# Recognition of a YkgJ family cysteine cluster protein by a minibinder

A phenylalanine stood out at the binding site of this YkgJ family cysteine cluster protein from Thermodesulfobacteriales: every helix of the starting 63-residue minibinder leaned against it.

Target sequence: MQAIWQGLNEIFTEIEKAFHETKKRYPKEVRCKPGCVDCCYALFDLSLAEAALIYREFTRKPRGVRREILRRVEKYEKEWLRKKPAVLNPFVISAIKIRCPLLNDQKRCDLYEARPATCRLYGIPILIAGETFVCGFSGFEPGKSYPTVYFEKVLERLASLSDKIAPDGGKIRVPLPAALRGRFPGVQLLTQ

Starting binder: VEEEEEEEEEEELVARVLRAMKKMYKKGMSDTFAAHYVVRSKRFSKKAKKLFVRRFNKYLKKQ

Here is the predicted structure of the unmutated complex.
């Protein structure tokens, strides 16, 4: 597991460097700042490696904090059952808003240091299919050339780390409620 | 005319993005974050955004 933590740290460090450099160069266009919670209502799933890190950090929290998070997980699960489409189309799911179980009443993330790649990337330009996309919430102009993060490469690196946790682990996506409940392949590796 | 050319260019971009999204889906990689960026992009009309949904539904029903 140490190799997994090191690999995640490398990926997250590169992402956050790109975010910081973009914010330094384009401060008005990057609108994510402390107290901004827009991405905390999006339904992003996790790689197996990210789920493992989130569960590890969750179990290290005080019992009271863990109980509050799990109460919000139950609320999330009920909302998902009500809102989920019959066909799990990512373009439909991406429009659904459900409060993240980790978003506390102070508008901060209870597991901030364990945030997945998507939470670290949100708000800067990314490359998909050779094309630059910007979040509509941001101040970035469509069609203008910006430094970008190769999102497909980030996903490939996360998948490679996840393959070390379980057979075909790189093909496994974990919903955040499942990560927080420890319901994912390879969770037994965290008890050492 | 010009509107028809813009629609053809938009549909070509939709097709390219859909191919990339299907590729990520087959690999079990996260496509919800990419879909979030795509559907909120000002590069696409409301018609194109509906096309993403319709064509990806068709793809999913074939899997």

The binder surrounded that residue, target F91, while its second helix reached across a largely hydrophobic surface including target F44, I126 and F133. All structures and outcomes here were computed, not measured in a laboratory.

Each variant was made from the current lead, initially the starting binder, and replaced it only if predicted to bind better. Residues belong to the binder unless marked as the target's.

## V17M, M29L and V53H

V17 touched target F133, loop residue M29 met target L155 and E156, and V53 lay against target F91 and V92. The modelled interaction got much weaker. M17 added contacts and L29 kept target L155, but H53 and the unedited L18 lost target F91. Poorer enclosure of that ring may have contributed.

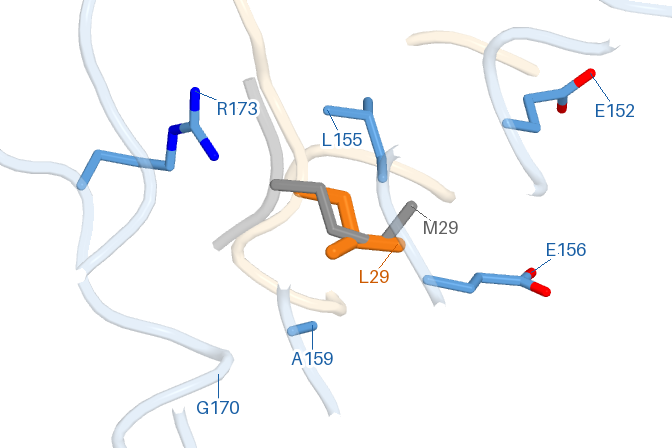
M29L near target L155 and E156, with the old side chain gray, the new one orange and target residues blue. Throughout, dashed lines are the polar contacts of just the one model drawn; the text goes by what most predictions agree on, which may be fewer bonds.

## G28Q, R43I and V53L

G28 grazed the target, loop residue R43 formed a salt bridge with target E131, and V53 covered target F91. This variant was predicted to bind far worse. Q28 reached target K171, but L53 left target F91, and I43 traded polar bonds for packing, plausibly a poor exchange.

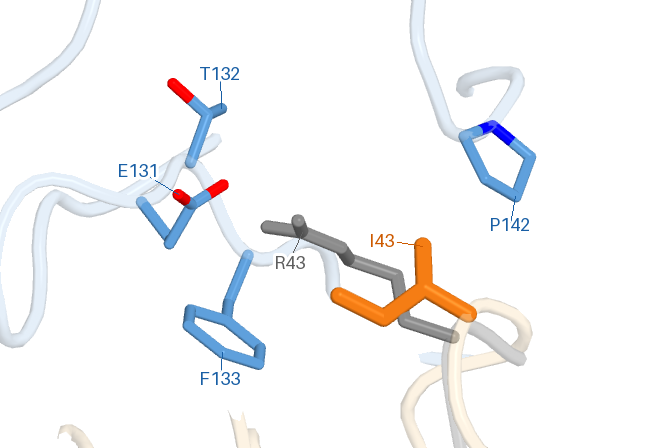
R43I beside target E131, T132, F133 and P142.

## E2S, Y37I and F52I

E2 had no steady contact, Y37 in helix 2 hydrogen-bonded to the backbone of target G123 and I124, and F52 in helix 3 touched target F91. The modelled interface deteriorated. Both isoleucines retained packing, so the missing hydrogen bonds or aromatic rings were possible causes.

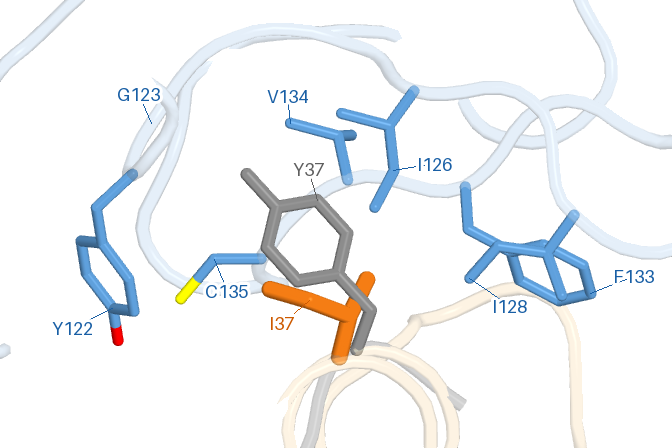
Y37I among target Y122, I126 and F133.

## T32F, F33T and F52V

T32 skimmed the surface, F33 occupied a pocket including target L121, Y122 and F151, and F52 met target F91. Together the edits were predicted to impair binding. F32 gained packing around target F44, but T33 kept only target T118 and F151, perhaps underfilling the pocket while V52 offered target F91 less surface.

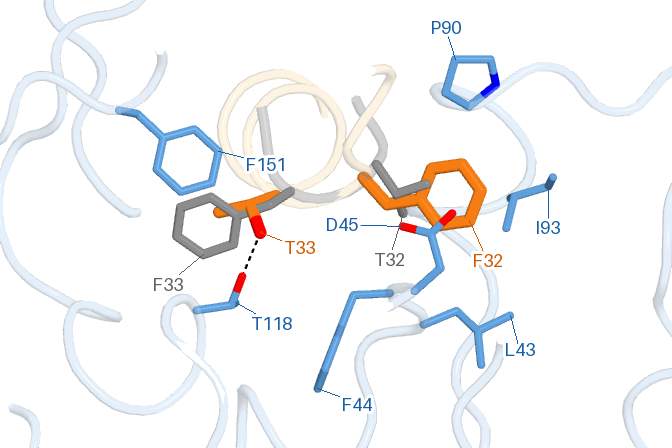
F33T and T32F near target F44, T118 and F151.

## Y37T, R40H and F52I

Y37 bonded to the target backbone at G123 and I124, R40 did so at target S94, and F52 touched target F91. The combination was predicted to be deleterious. Those bonds disappeared, although H40 made a backbone bond with target G136. The smaller I52 may also have covered target F91 less well.

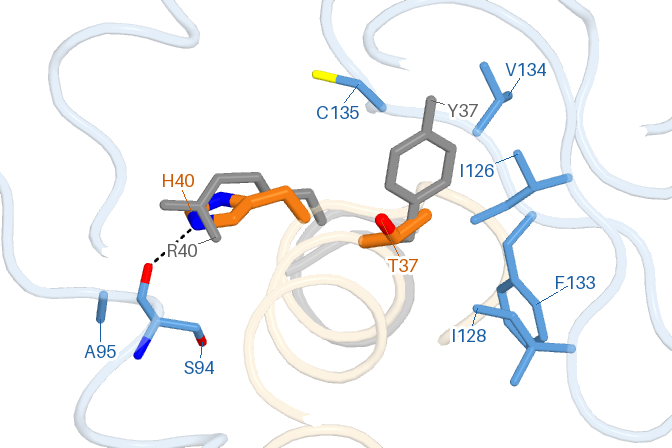
Y37T and R40H near target S94, I126 and F133.

## L13Q, M24S and S30K

L13 rested on target E131 and M24 on target E152 and L155, while S30 hydrogen-bonded to target D45 and R173. The modelled interaction got weaker. S24 bonded to target E152, apparently too little compensation as Q13 and K30 largely disengaged.

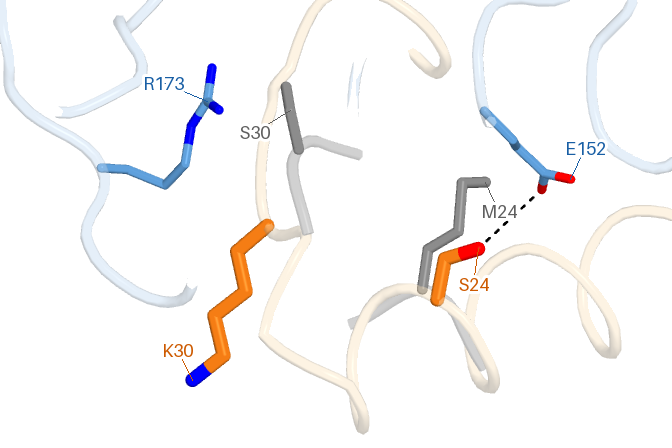
S30K and M24S near target E152 and R173, with the old binder overlaid on the new pose.

## R16H, L18S and D31A

R16 paired with target E131, L18 touched target F91, and D31 met target P90. These edits were predicted to be roughly neutral. H16 bonded to the backbone of target A129, S18 lost contact and A31 kept it. Neither the salt bridge nor the leucine seemed essential.

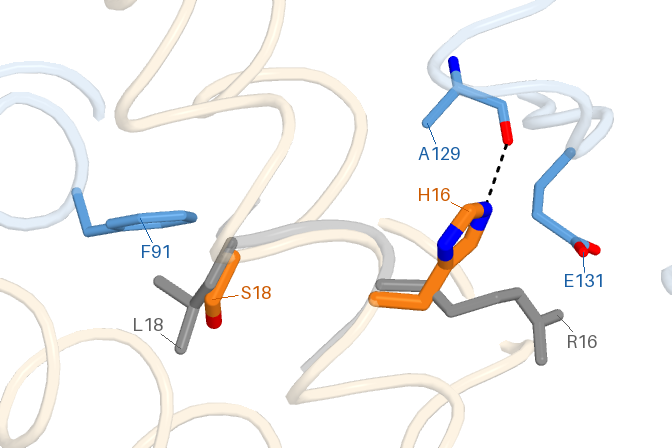
R16H and L18S near target F91, A129 and E131.

## A20Y, M29L and R40H

A20 in helix 1 touched target A129, M29 met target L155 and E156, and R40 bonded to target S94. The modelled interface improved, and this variant became the current lead. Y20 extended to target I128 and E152, and H40 added target G136 and F137, while L29 loosened. The added ring surfaces probably helped, though no edit was isolated.

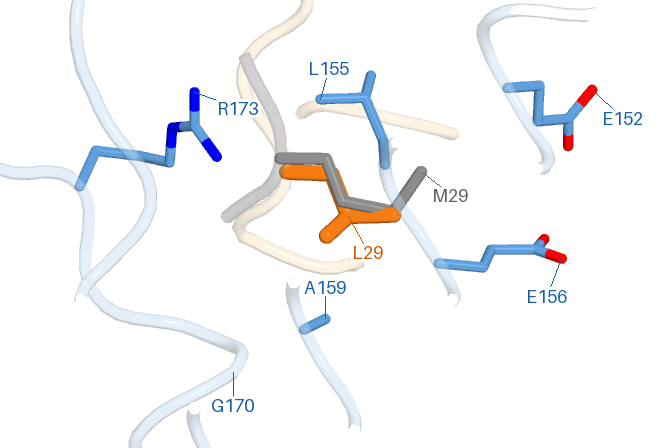
M29L near target L155, E156 and A159.

## Y37T, V39M and H40R

Y37 held its bonds to the target backbone, V39 touched target F91, S94 and A95, and H40 met target F137. Predicted binding was essentially unchanged. T37 lost the bonds but packed against target I128, M39 kept target F91, and R40 reached target C135. Tyrosine thus appeared replaceable in this setting.

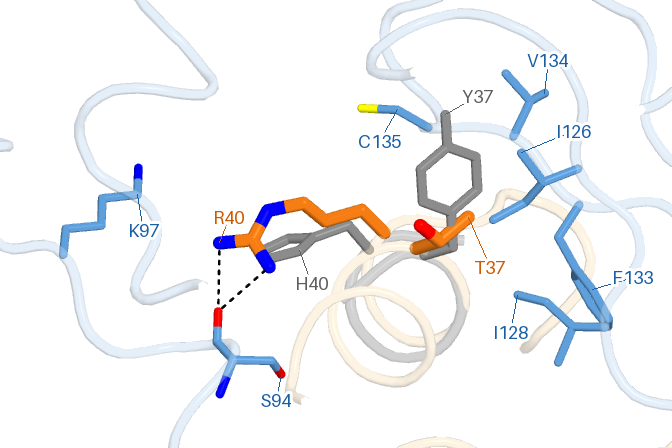
Y37T and H40R near target S94, I128 and C135.

## L18F, F56H and L60I

L18 touched target F91; in helix 3, F56 lay along target N89 to F91 and L60 met target V87 and N89. The variant was predicted to bind worse. F18 lost contact, while H56 and I60 kept the same partners, leaving no clear explanation in the contacts.

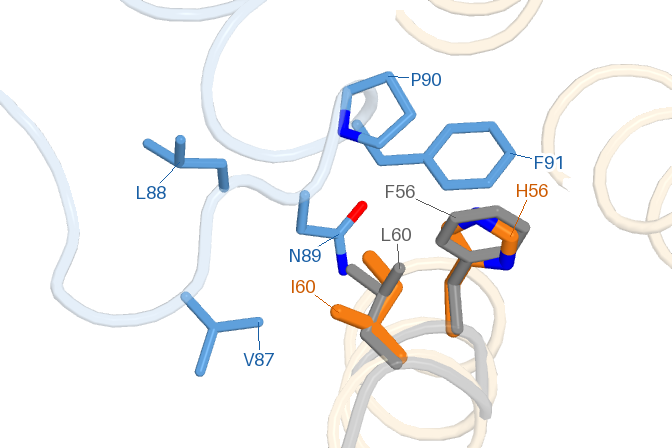
F56H and L60I along target V87 to F91.

## K27L, H36T and L60D

K27 formed salt bridges with target E152 and E156, H36 bonded to target Y122, and L60 covered target V87. The modelled interface deteriorated sharply. L27 could not pair charges, T36 left target Y122 and bonded to target S94, and D60 disengaged. Any of these dispersed losses could have mattered.

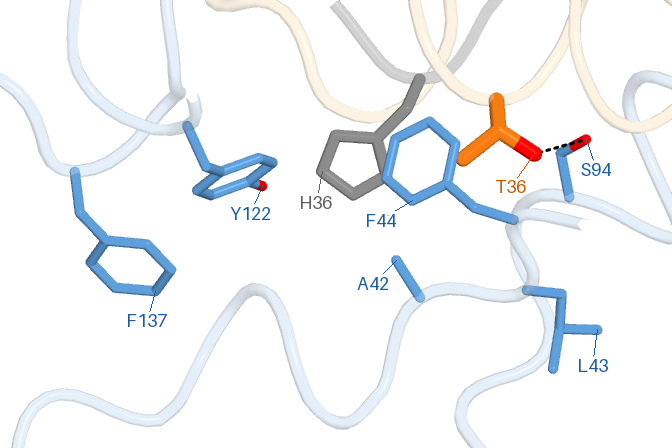
H36T among target F44, S94 and Y122.

## V17W, S30W and V39A

V17 touched target F133, S30 now only grazed target D45 and R173, and V39 met target F91, S94 and A95. The edits were predicted to impair binding severely. Both tryptophans found contacts, but A39 kept only target F91 and L13 lost its packing, suggesting that bulk had displaced helix 1.

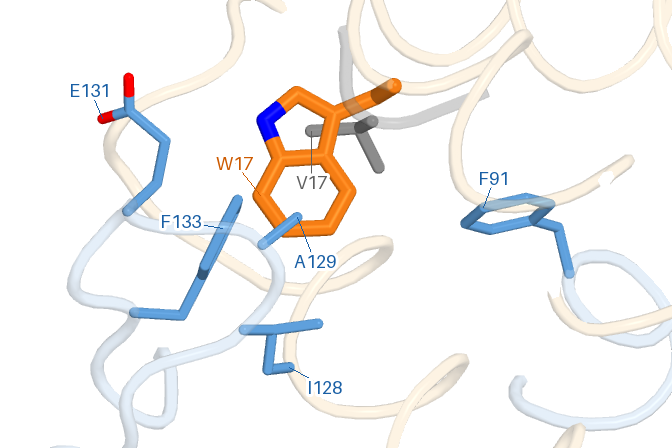
V17W beside target I128, E131 and F133.

## L13F, L18A and Y37F

L13 touched target E131 and F133, L18 met target F91, and Y37 bonded to the target backbone. The modelled interaction became far weaker. F37 still packed but lacked the bonding hydroxyl, F13 lost target F133, and A18 lost contact. Since Y37 and L18 had each been replaced in neutral variants, the combination may have been responsible.

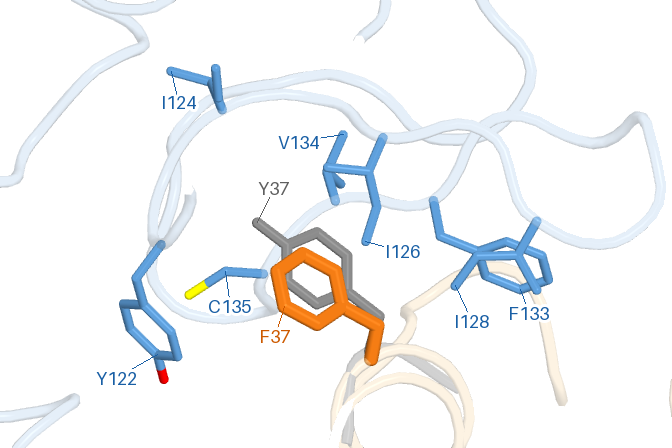
Y37F among target I124, I126 and F133.

## D31Q, A35W and F52V

D31 touched target L155, the small A35 sat against target P90 and F91, and F52 flanked that same ring. This set was predicted to be strongly deleterious. Q31 reached target F151 and W35 target I128, but L13, V17 and M21 lost contacts, as though tryptophan had wedged helix 1 away.

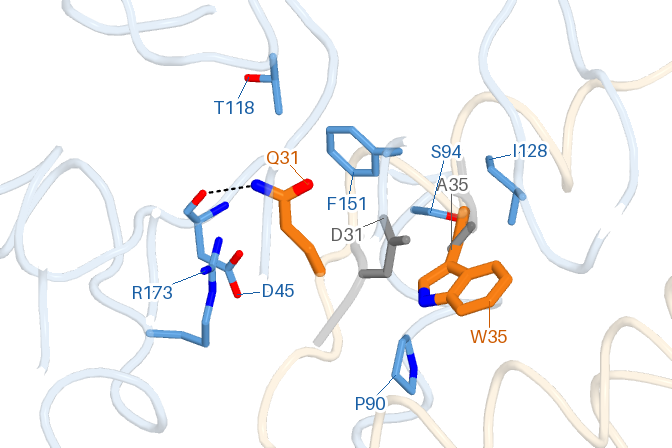
A35W and D31Q near target P90, I128 and F151.

## D31T, T32S and V39M

D31 lay against target L155, T32 bonded to target D45, and V39 touched target F91, S94 and A95. Predicted to bind better, this variant became the current lead. T31 met target P90, S32 met target F44, and M39 kept target F91 and S94. L29 and S30 settled onto target L155, so the less charged loop may have suited this nonpolar patch.

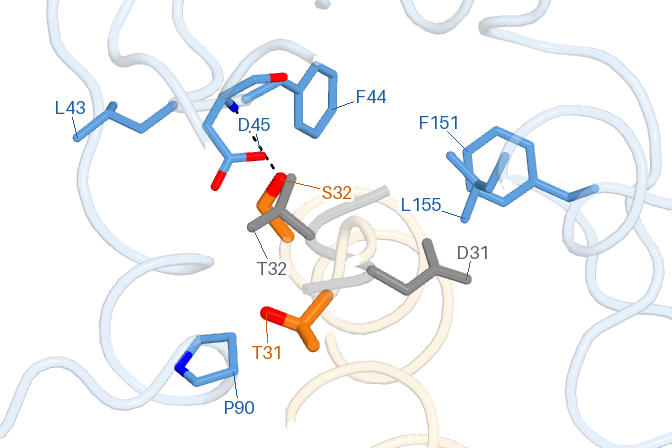
T32S and D31T near target F44, D45 and P90.

## M39F, R43N and N57A

M39 touched target F91 and S94, R43 bonded to target E131 and T132, and N57 bonded to target N89. The modelled interaction weakened. F39 added target A95, but the shorter N43 and A57 lost their polar bonds, a likely source of the cost.

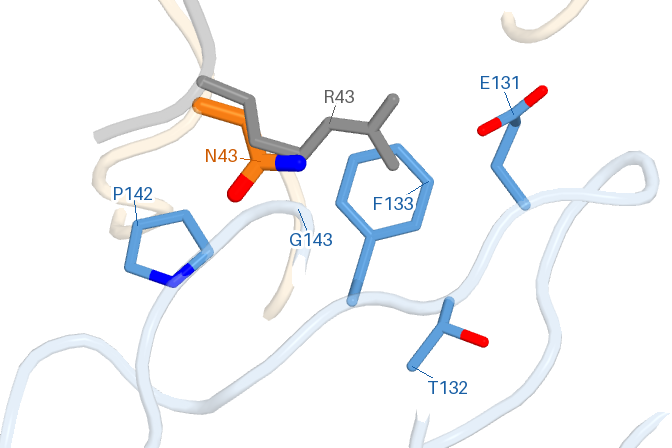
R43N beside target E131, T132 and F133.

## S32L, F33V and H40W

S32 touched target F44, F33 filled its pocket, and H40 met target S94 and F137. The net effect was predicted to be neutral. V33 withdrew from target L121, Y122 and I126, perhaps offset by L32 spreading to target P90 and I93 and W40 reaching target K97.

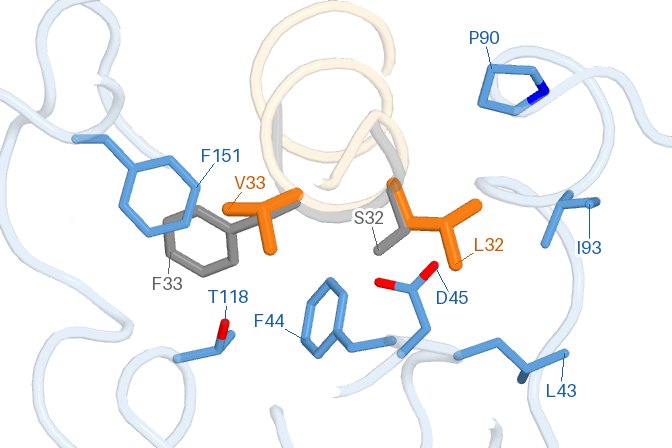
F33V and S32L near target F44, I93 and F151.

## The resulting design

The best design carried A20Y, M29L, D31T, T32S, V39M and R40H. Its interface was confidently modelled, and it was predicted to bind far better than the starting binder.

Final sequence: VEEEEEEEEEEELVARVLRYMKKMYKKGLSTSFAAHYVMHSKRFSKKAKKLFVRRFNKYLKKQ

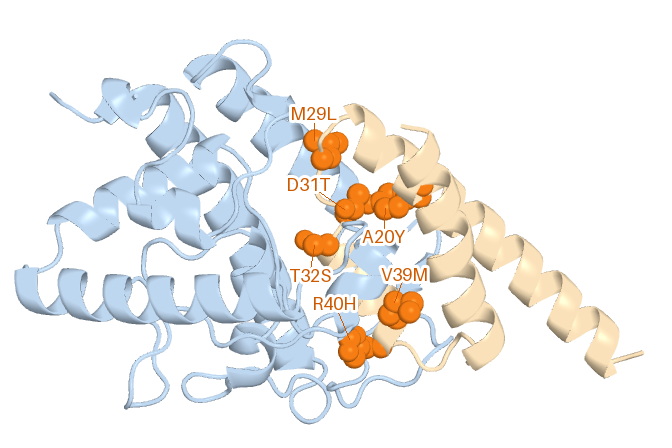
The final complex, with the target pale blue, the binder pale orange and side chains differing from the start as orange spheres.

## What the target favored

Because edits came in groups, these preferences are inferences. The predictions favored a hydrophobic collar around target F91: small A35, aliphatic M39 and V53, and aromatic F52 and F56, with L60 covering target V87 nearby. Every variant that replaced F52, V53 or L60 was predicted to bind worse.

In helix 2, F33, H36 and Y37 carried much of the interface through ring packing and hydrogen bonds, although smaller residues at 33 or 37 were tolerated alongside certain neighboring edits. Around the edge, the predictions favored basic K27 and R43 facing target glutamates, and a hydrogen-bonding N57.

Modelled gains accompanied rings at 20 and 40, and small, uncharged polar residues at 31 and 32 together with methionine at 39. The predictions argued against extra bulk at 17, 30 and 35, and against surrendering the polar bonds of R43 for packing alone.